# Nanobody mutations against a Vgr OB-fold protein

The target was the Gp5/Type VI secretion system Vgr protein OB-fold domain-containing protein from Acetobacteraceae.

Target sequence: MAAINGLARGIVTDTADPSGAGRVRIQLPALAGSGGIWAAVCTPFGATPGTAVGLGSEVWVAFEHGDADHPVVLGLSR

Starting nanobody, numbered sequentially along the chain: QWQLVESGGGLVQAGGSLRLSCTASGFSVRSFNTGWYRQTAGNEREWVAAIQTDGSTTYADSVKGRFTISRDNAKNTVYLQMNSLKPEDTAVYYCAAERKPRYYGGRGKMYWGQGTPVTVSS

Folding the sequences together gives this model.
Amino acid sequence: MAAINGLARGIVTDTADPSGAGRVRIQLPALAGSGGIWAAVCTPFGATPGTAVGLGSEVWVAFEHGDADHPVVLGLSR
Amino acid sequence: QWQLVESGGGLVQAGGSLRLSCTASGFSVRSFNTGWYRQTAGNEREWVAAIQTDGSTTYADSVKGRFTISRDNAKNTVYLQMNSLKPEDTAVYYCAAERKPRYYGGRGKMYWGQGTPVTVSS
């Protein structure tokens, strides 16, 4: 399977990660798929309380080693 | 006790319109991000639209241009106006309110309504 290089746009659709790991569920319009996928959230150095993403946030997503199963939310795209 | 109650579902012919309402009790909709989701039998719940506390809206590609999410803070209600309905829009529609994470790596919380069924006949 080909690697997913570069960034994709996504929309946060659920922040209640059932694993408790602080992931967010994202919908990726550019990548076909039902139901979305849970993604890790990159935490910036010096992040302050109250600045986390929420439902409806538009975000940039990268993939660890280009692997579609390992998305990482990098930050807001808007 | 926090509750969300959806209403406005029903049977409508293709090409028709419906307006769904999601009324909150126990909290103010102005303070929470809110979304609409839909689910068909045997499938995961699908995100449809969201409205953030600042009024920003986002939509799934399948509904862009046809559905509009809005909020009336005085009535403590979030709406989904559904126009140009297609049989593919047949589902149970749920609203949810989200208490977003307080910090990066934190966990949000979702509060769900009971759902309101929508059937679009051809």

Every binding outcome here rests on the scoring of a predicted interface, so structures and outcomes alike were computed rather than measured.

## 1. Candidate p.Asn33Leu

The binder's CDR1 mutation p.Asn33Leu came out far behind the starting design in the prediction. Asn33 had rested against target Leu55 and hydrogen-bonded to its backbone. A leucine side chain cannot make that bond, and the model found no reliable placement for this binder. The starting design remained the template, meaning the best design so far.

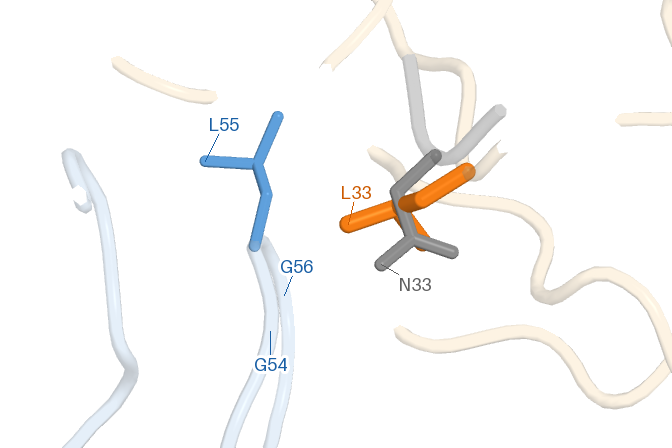
Close-up of p.Asn33Leu, with the old side chain in gray, the new one in orange, and target Gly54, Leu55 and Gly56 in blue. Each close-up shows one of several predicted models, with close polar atoms joined by dashes; the description keeps to bonds found in a majority of the models.

## 2. Candidate p.Asn33Ser

With p.Asn33Ser, the nanobody was expected to be a weaker binder than the template. Serine still touched target Leu55, but both position 33 and binder Gln52 lost their hydrogen bonds to its backbone. Although polar, serine may have been too short to stand in for the amide.

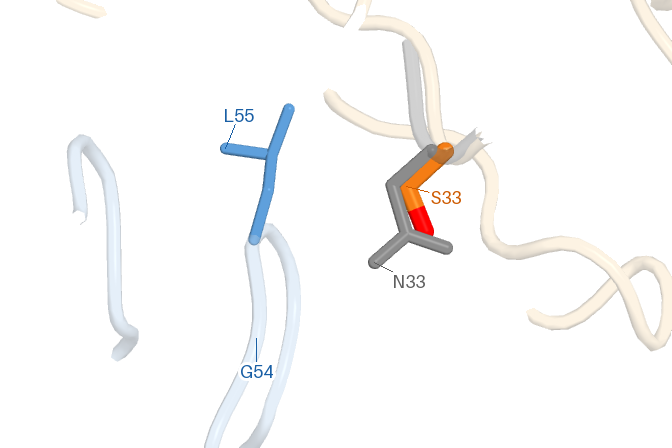
Mutation p.Asn33Ser beside target Gly54 and Leu55.

## 3. Candidate p.Asn33Val

By the model, p.Asn33Val was far less likely to bind than the template. No dependable arrangement of the complex emerged. Valine branches close to the main chain and has no polar group, so it probably suited the backbone of target Leu55 poorly.

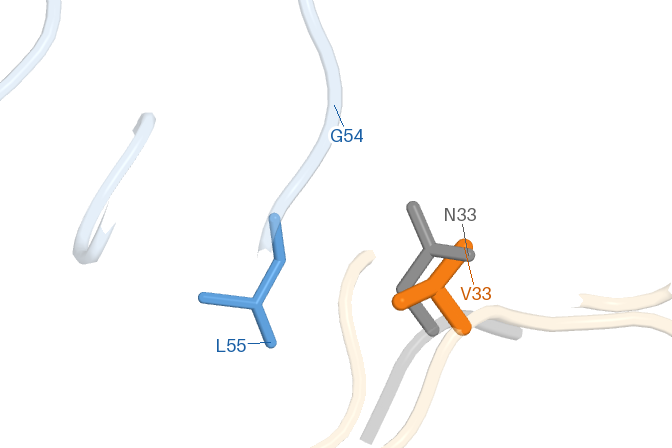
Mutation p.Asn33Val with target Gly54 and Leu55.

## 4. Candidate p.Asn33Ile

Candidate p.Asn33Ile was far inferior to the template by the score. Like the leucine and valine variants, it could not be positioned with confidence. Together they suggested that position 33 needed a compact polar group, even though its target neighbour, Leu55, has a hydrophobic side chain.

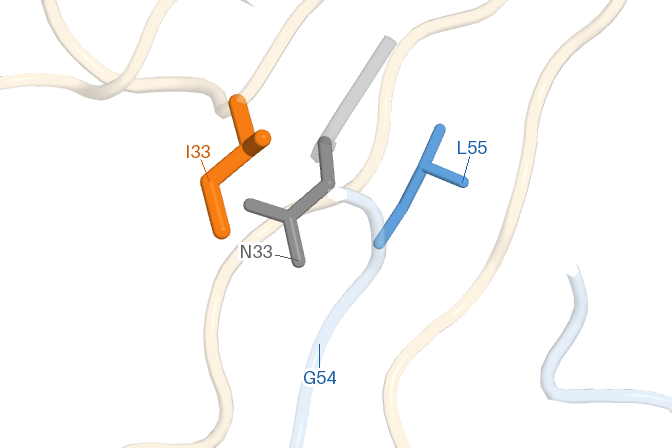
Target Gly54 and Leu55 near binder mutation p.Asn33Ile.

## 5. Candidate p.Lys100Leu

In CDR3, p.Lys100Leu was predicted to destabilize the complex relative to the template. Leucine kept lysine's contact with target Gly54, but binder Pro101, Tyr104 and Met110 lost touch with target Thr15, Pro44 and Asp14, respectively. Replacing a flexible chain with a branched one may have shifted the whole loop.

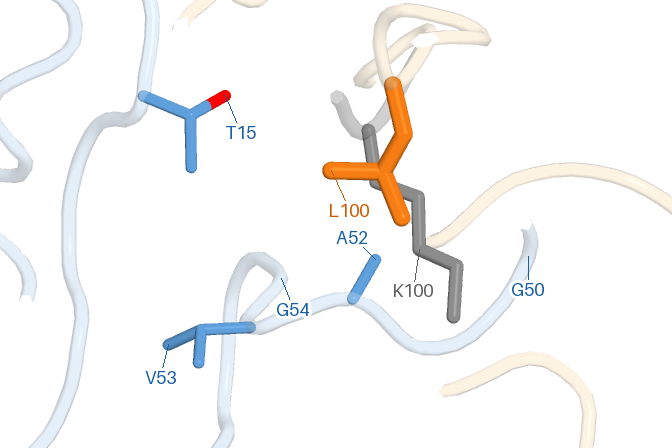
Mutation p.Lys100Leu with target Thr15, Gly50, Ala52, Val53 and Gly54.

## 6. Candidate p.Arg102Gln

The CDR3 mutation p.Arg102Gln came out about level with the template in the prediction and was not carried forward. Glutamine preserved the hydrogen bond to target Gly50, although binder Met110 lost contact with target Asp14. That bond joined backbone to backbone, which probably explains why the side chain and its charge mattered little.

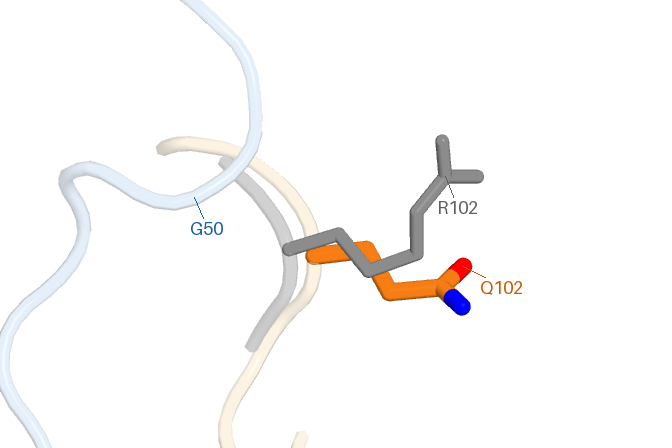
Mutation p.Arg102Gln next to target Gly50.

## 7. Candidate p.Arg107Trp

A weaker binder than the template was expected from p.Arg107Trp, also in CDR3. Arginine had touched target Ala16 and hydrogen-bonded to the Asp17 backbone, whereas tryptophan lay against target Gly20, Ala21 and Gly22.

Binder Lys100 traded its contact with target Gly54 for a bond to the Val53 backbone. Binder Pro101 left target Thr15, and binder Arg102 lost its bond to target Gly50. The bulky ring may have displaced the rest of CDR3.

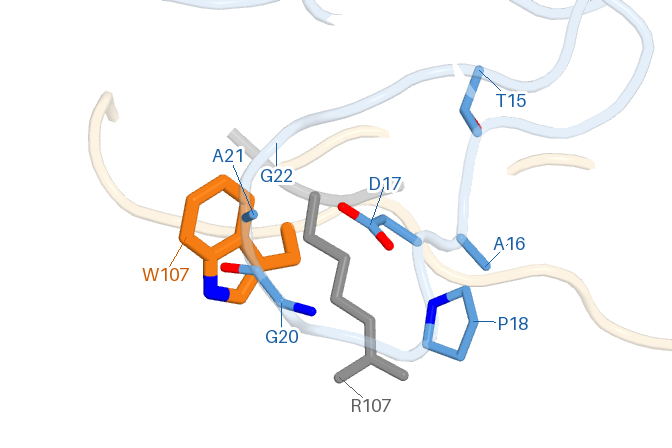
Mutation p.Arg107Trp beside target Ala16, Asp17, Gly20, Ala21 and Gly22.

## 8. Candidate p.Glu98Tyr

Mutation p.Glu98Tyr was predicted to destabilize the complex severely. In the template, this CDR3 glutamate contacted target Thr15, Gly54 and Leu55, hydrogen-bonding to Thr15 and to the Leu55 backbone. The tyrosine variant had no trustworthy binding geometry, plausibly because a large ring could not reproduce the carboxylate's bridge between these target segments.

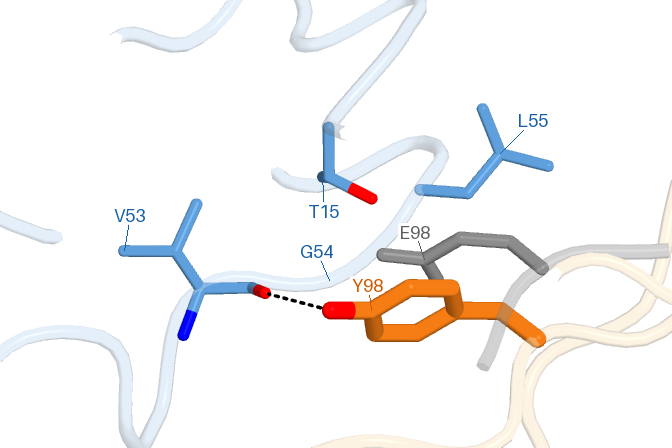
Mutation p.Glu98Tyr among target Thr15, Val53, Gly54 and Leu55.

## 9. Candidate p.Glu98His

The prediction put p.Glu98His far behind the template, and the binder's placement was again uncertain. Histidine can form hydrogen bonds, but it differs from glutamate in shape and lacks the negative charge. Polarity alone thus seemed insufficient for linking target Thr15 and Leu55.

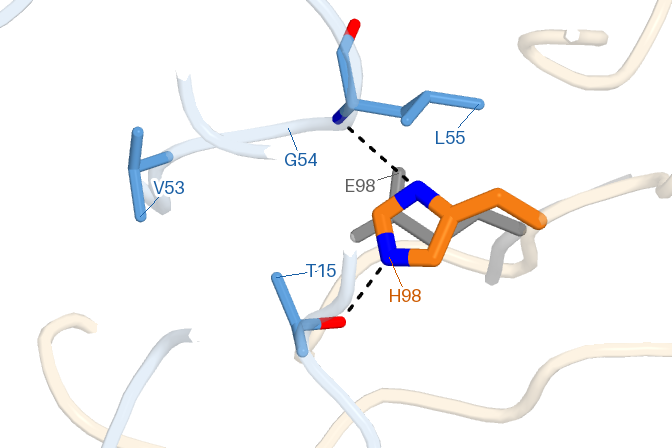
Target Thr15, Val53, Gly54 and Leu55 around binder mutation p.Glu98His.

## 10. Candidate p.Gln52Tyr

In CDR2, p.Gln52Tyr made binding far less likely, by the model. The template's glutamine had lain against target Gly56 while hydrogen-bonding to Ser57 and the Leu55 backbone. No convincing complex was obtained with tyrosine, whose rigid ring probably could not fit where the slender amide had approached the target's main chain.

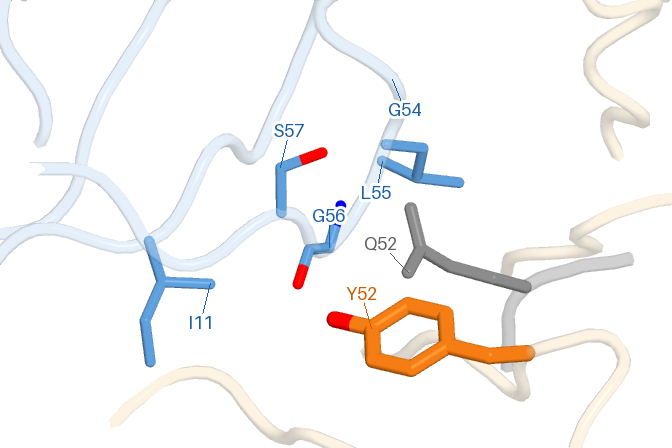
Mutation p.Gln52Tyr with target Ile11 and Gly54 through Ser57.

## 11. Candidate p.Arg107Tyr

By the score, p.Arg107Tyr was inferior to the template. In place of arginine's contacts with target Ala16 and Asp17, tyrosine met Gly20 and Gly22 and hydrogen-bonded to the Gly20 backbone. Binder Tyr103 gained contact with target Pro49, but binder Tyr104 lost its bond to the backbone of target Thr51. As with tryptophan, an aromatic ring here appeared to carry a cost elsewhere in CDR3.

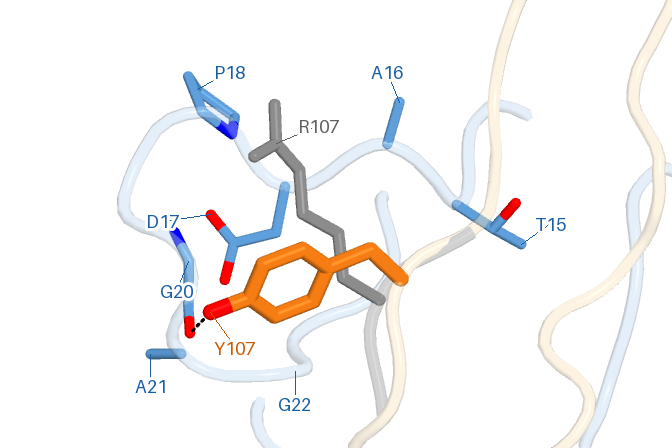
Mutation p.Arg107Tyr near target Ala16, Asp17, Gly20 and Gly22.

## 12. Candidate p.Asn33Asp

Candidate p.Asn33Asp fell behind the template in the prediction. Aspartate kept both the contact with target Leu55 and the bond to its backbone, but the surroundings rearranged. Binder Thr58 left target Ile11 and gained a contact and hydrogen bond with Gly56, while binder Met110 reached target Leu55. Binder Gln52 and Glu98 lost contact with target Gly56 and Gly54, respectively.

These mixed changes did not clearly explain the result. One possibility is that another negative charge was unwelcome where binder Glu98 already met the target.

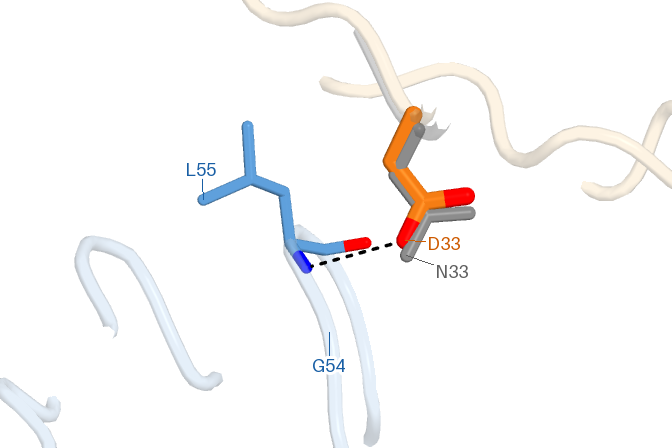
Mutation p.Asn33Asp facing target Gly54 and Leu55.

## 13. Candidate p.Arg107Leu

With p.Arg107Leu, the nanobody was expected to be a stronger binder, and it became the new template. Leucine gave up arginine's contact with target Ala16 and its bond to the Asp17 backbone, settling against Asp17 and Gly20. Binder Lys100 gained a hydrogen bond to the backbone of target Gly50 and a contact with Val53. A moderately sized aliphatic group may have fitted this target loop without the disruption that accompanied the aromatic rings.

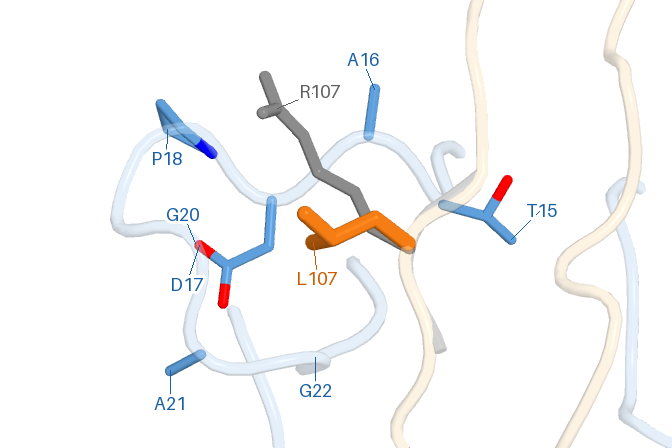
Mutation p.Arg107Leu alongside target Ala16, Asp17 and Gly20.

## 14. Candidate p.Lys100Leu

Repeated on the template carrying Leu107, p.Lys100Leu came out far behind in the prediction. In this background lysine hydrogen-bonded to the backbones of target Gly50 and Ala52 and lay against Val53 and Gly54. Leucine only grazed the latter pair.

Binder Pro101 also lost target Thr15, and binder Tyr104 lost its contact and bond with target Thr51 while gaining a bond to the Cys42 backbone. The penalty exceeded that in candidate 5, perhaps because lysine now had more interactions to lose.

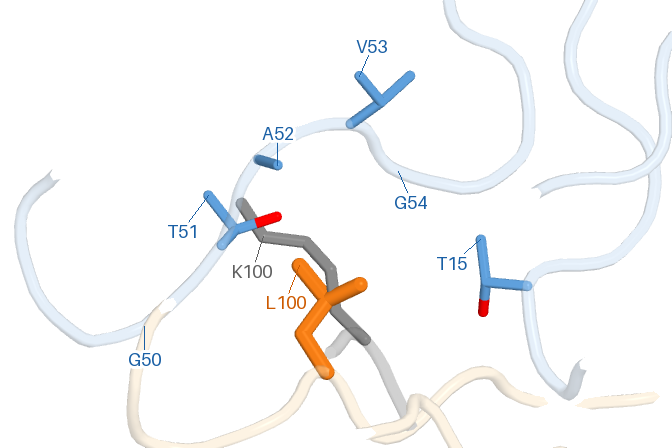
Mutation p.Lys100Leu with target Thr15 and Gly50 through Gly54.

## 15. Candidate p.Met110His

Near the end of CDR3, p.Met110His was far inferior to the template by the score. Methionine had rested against target Asp14 and Ala16, whereas the histidine variant could not be placed reliably. A shorter, more polar side chain may have covered this patch poorly, though there were no dependable contacts to confirm that.

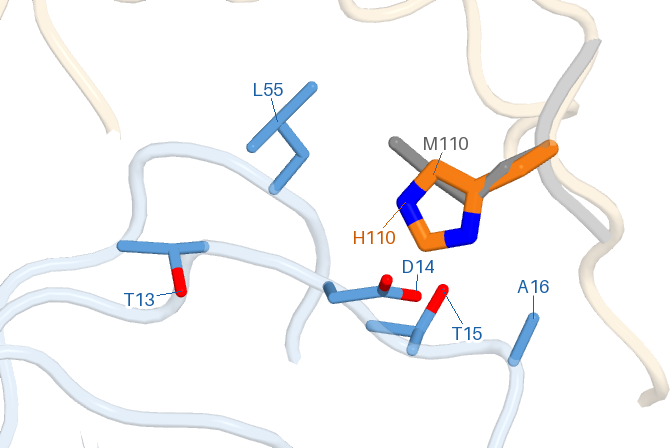
Mutation p.Met110His overlaid on the template's pose, with target Thr13 through Ala16 and Leu55.

## 16. Candidate p.Met110Tyr

Mutation p.Met110Tyr was predicted to stabilize the complex and joined Leu107 in the template. Tyrosine kept methionine's contact with target Ala16, exchanged Asp14 for Thr15, and added a hydrogen bond to the Thr15 backbone. Binder Lys100 lost its contact with target Val53. Tyrosine's broad ring and distant hydroxyl probably supplied a combination of surface and reach that histidine lacked.

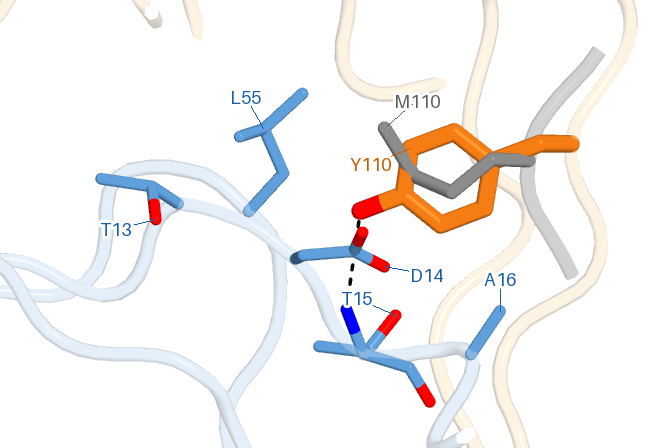
Mutation p.Met110Tyr beside target Thr13 through Ala16 and Leu55.

## 17. Candidate p.Lys100Met

By the model, p.Lys100Met was less likely to bind than the template carrying Leu107 and Tyr110, and it was not kept. Methionine touched target Ala52 and Gly54 but lacked lysine's bonds to the Gly50 and Ala52 backbones. Binder Tyr104 also lost its bond to target Thr51 and its contact with Ala52. Since methionine is similarly long and unbranched, the result pointed to lysine's charged amino group as the useful feature.

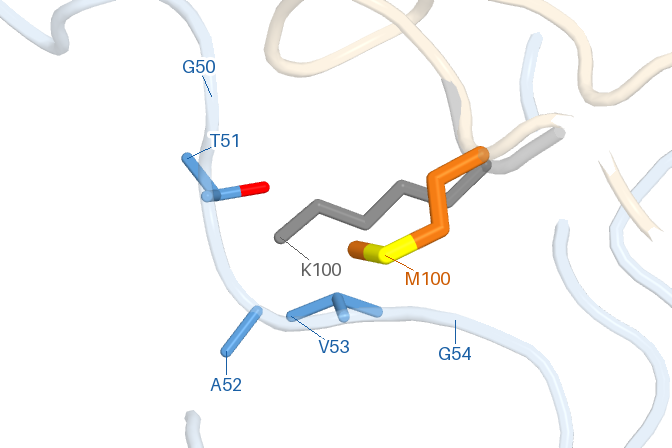
Mutation p.Lys100Met along target Gly50 through Gly54.

## The final design

The best design overall was candidate 16, p.Arg107Leu/p.Met110Tyr. It came out ahead of the starting nanobody in the prediction, and its interface was modelled with moderate confidence.

Final sequence: QWQLVESGGGLVQAGGSLRLSCTASGFSVRSFNTGWYRQTAGNEREWVAAIQTDGSTTYADSVKGRFTISRDNAKNTVYLQMNSLKPEDTAVYYCAAERKPRYYGGLGKYYWGQGTPVTVSS

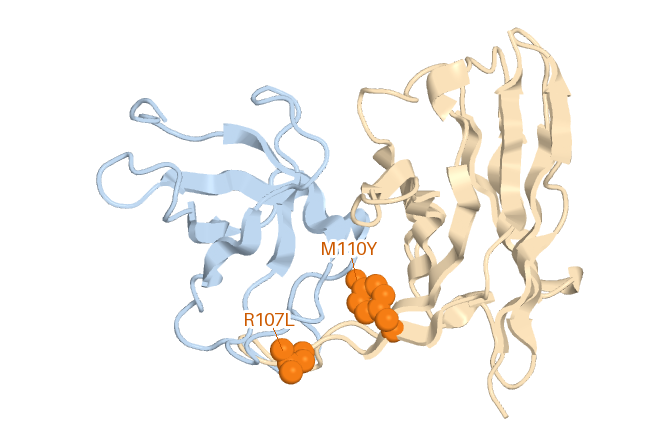
The whole final complex, with the target in pale blue, the binder in pale orange and the p.Arg107Leu/p.Met110Tyr side chains as orange spheres.

## What this target wants from a binder

The predictions favored polar side chains that could reach the target's backbone around Leu55. Binder Gln52 and Glu98 made hydrogen bonds there, and the rings tried in their place fared very poorly. Asparagine was preferred at binder position 33, although its own hydrogen bond was absent from the final model. Serine and aspartate were inferior there, and branched hydrophobic residues far more so.

Elsewhere in the binder's CDR3, the predictions favored lysine at 100 as a donor to target Gly50 and Ala52, leucine at 107 against target Asp17 and Gly20, and tyrosine at 110 against target Thr15 and Ala16. They argued against leucine or methionine at 100, large aromatic rings at 107 and histidine at 110. Position 102, which bonded through its backbone, tolerated glutamine.

Other binder residues contributed but were never varied, so their preferences remained untested. Tyr104 contacted the target between Val41 and Ala52, and Gly108 bonded to target Thr15. In the framework, Tyr37 and Trp47 met target Thr13, while Glu44 formed a salt bridge with target Arg25.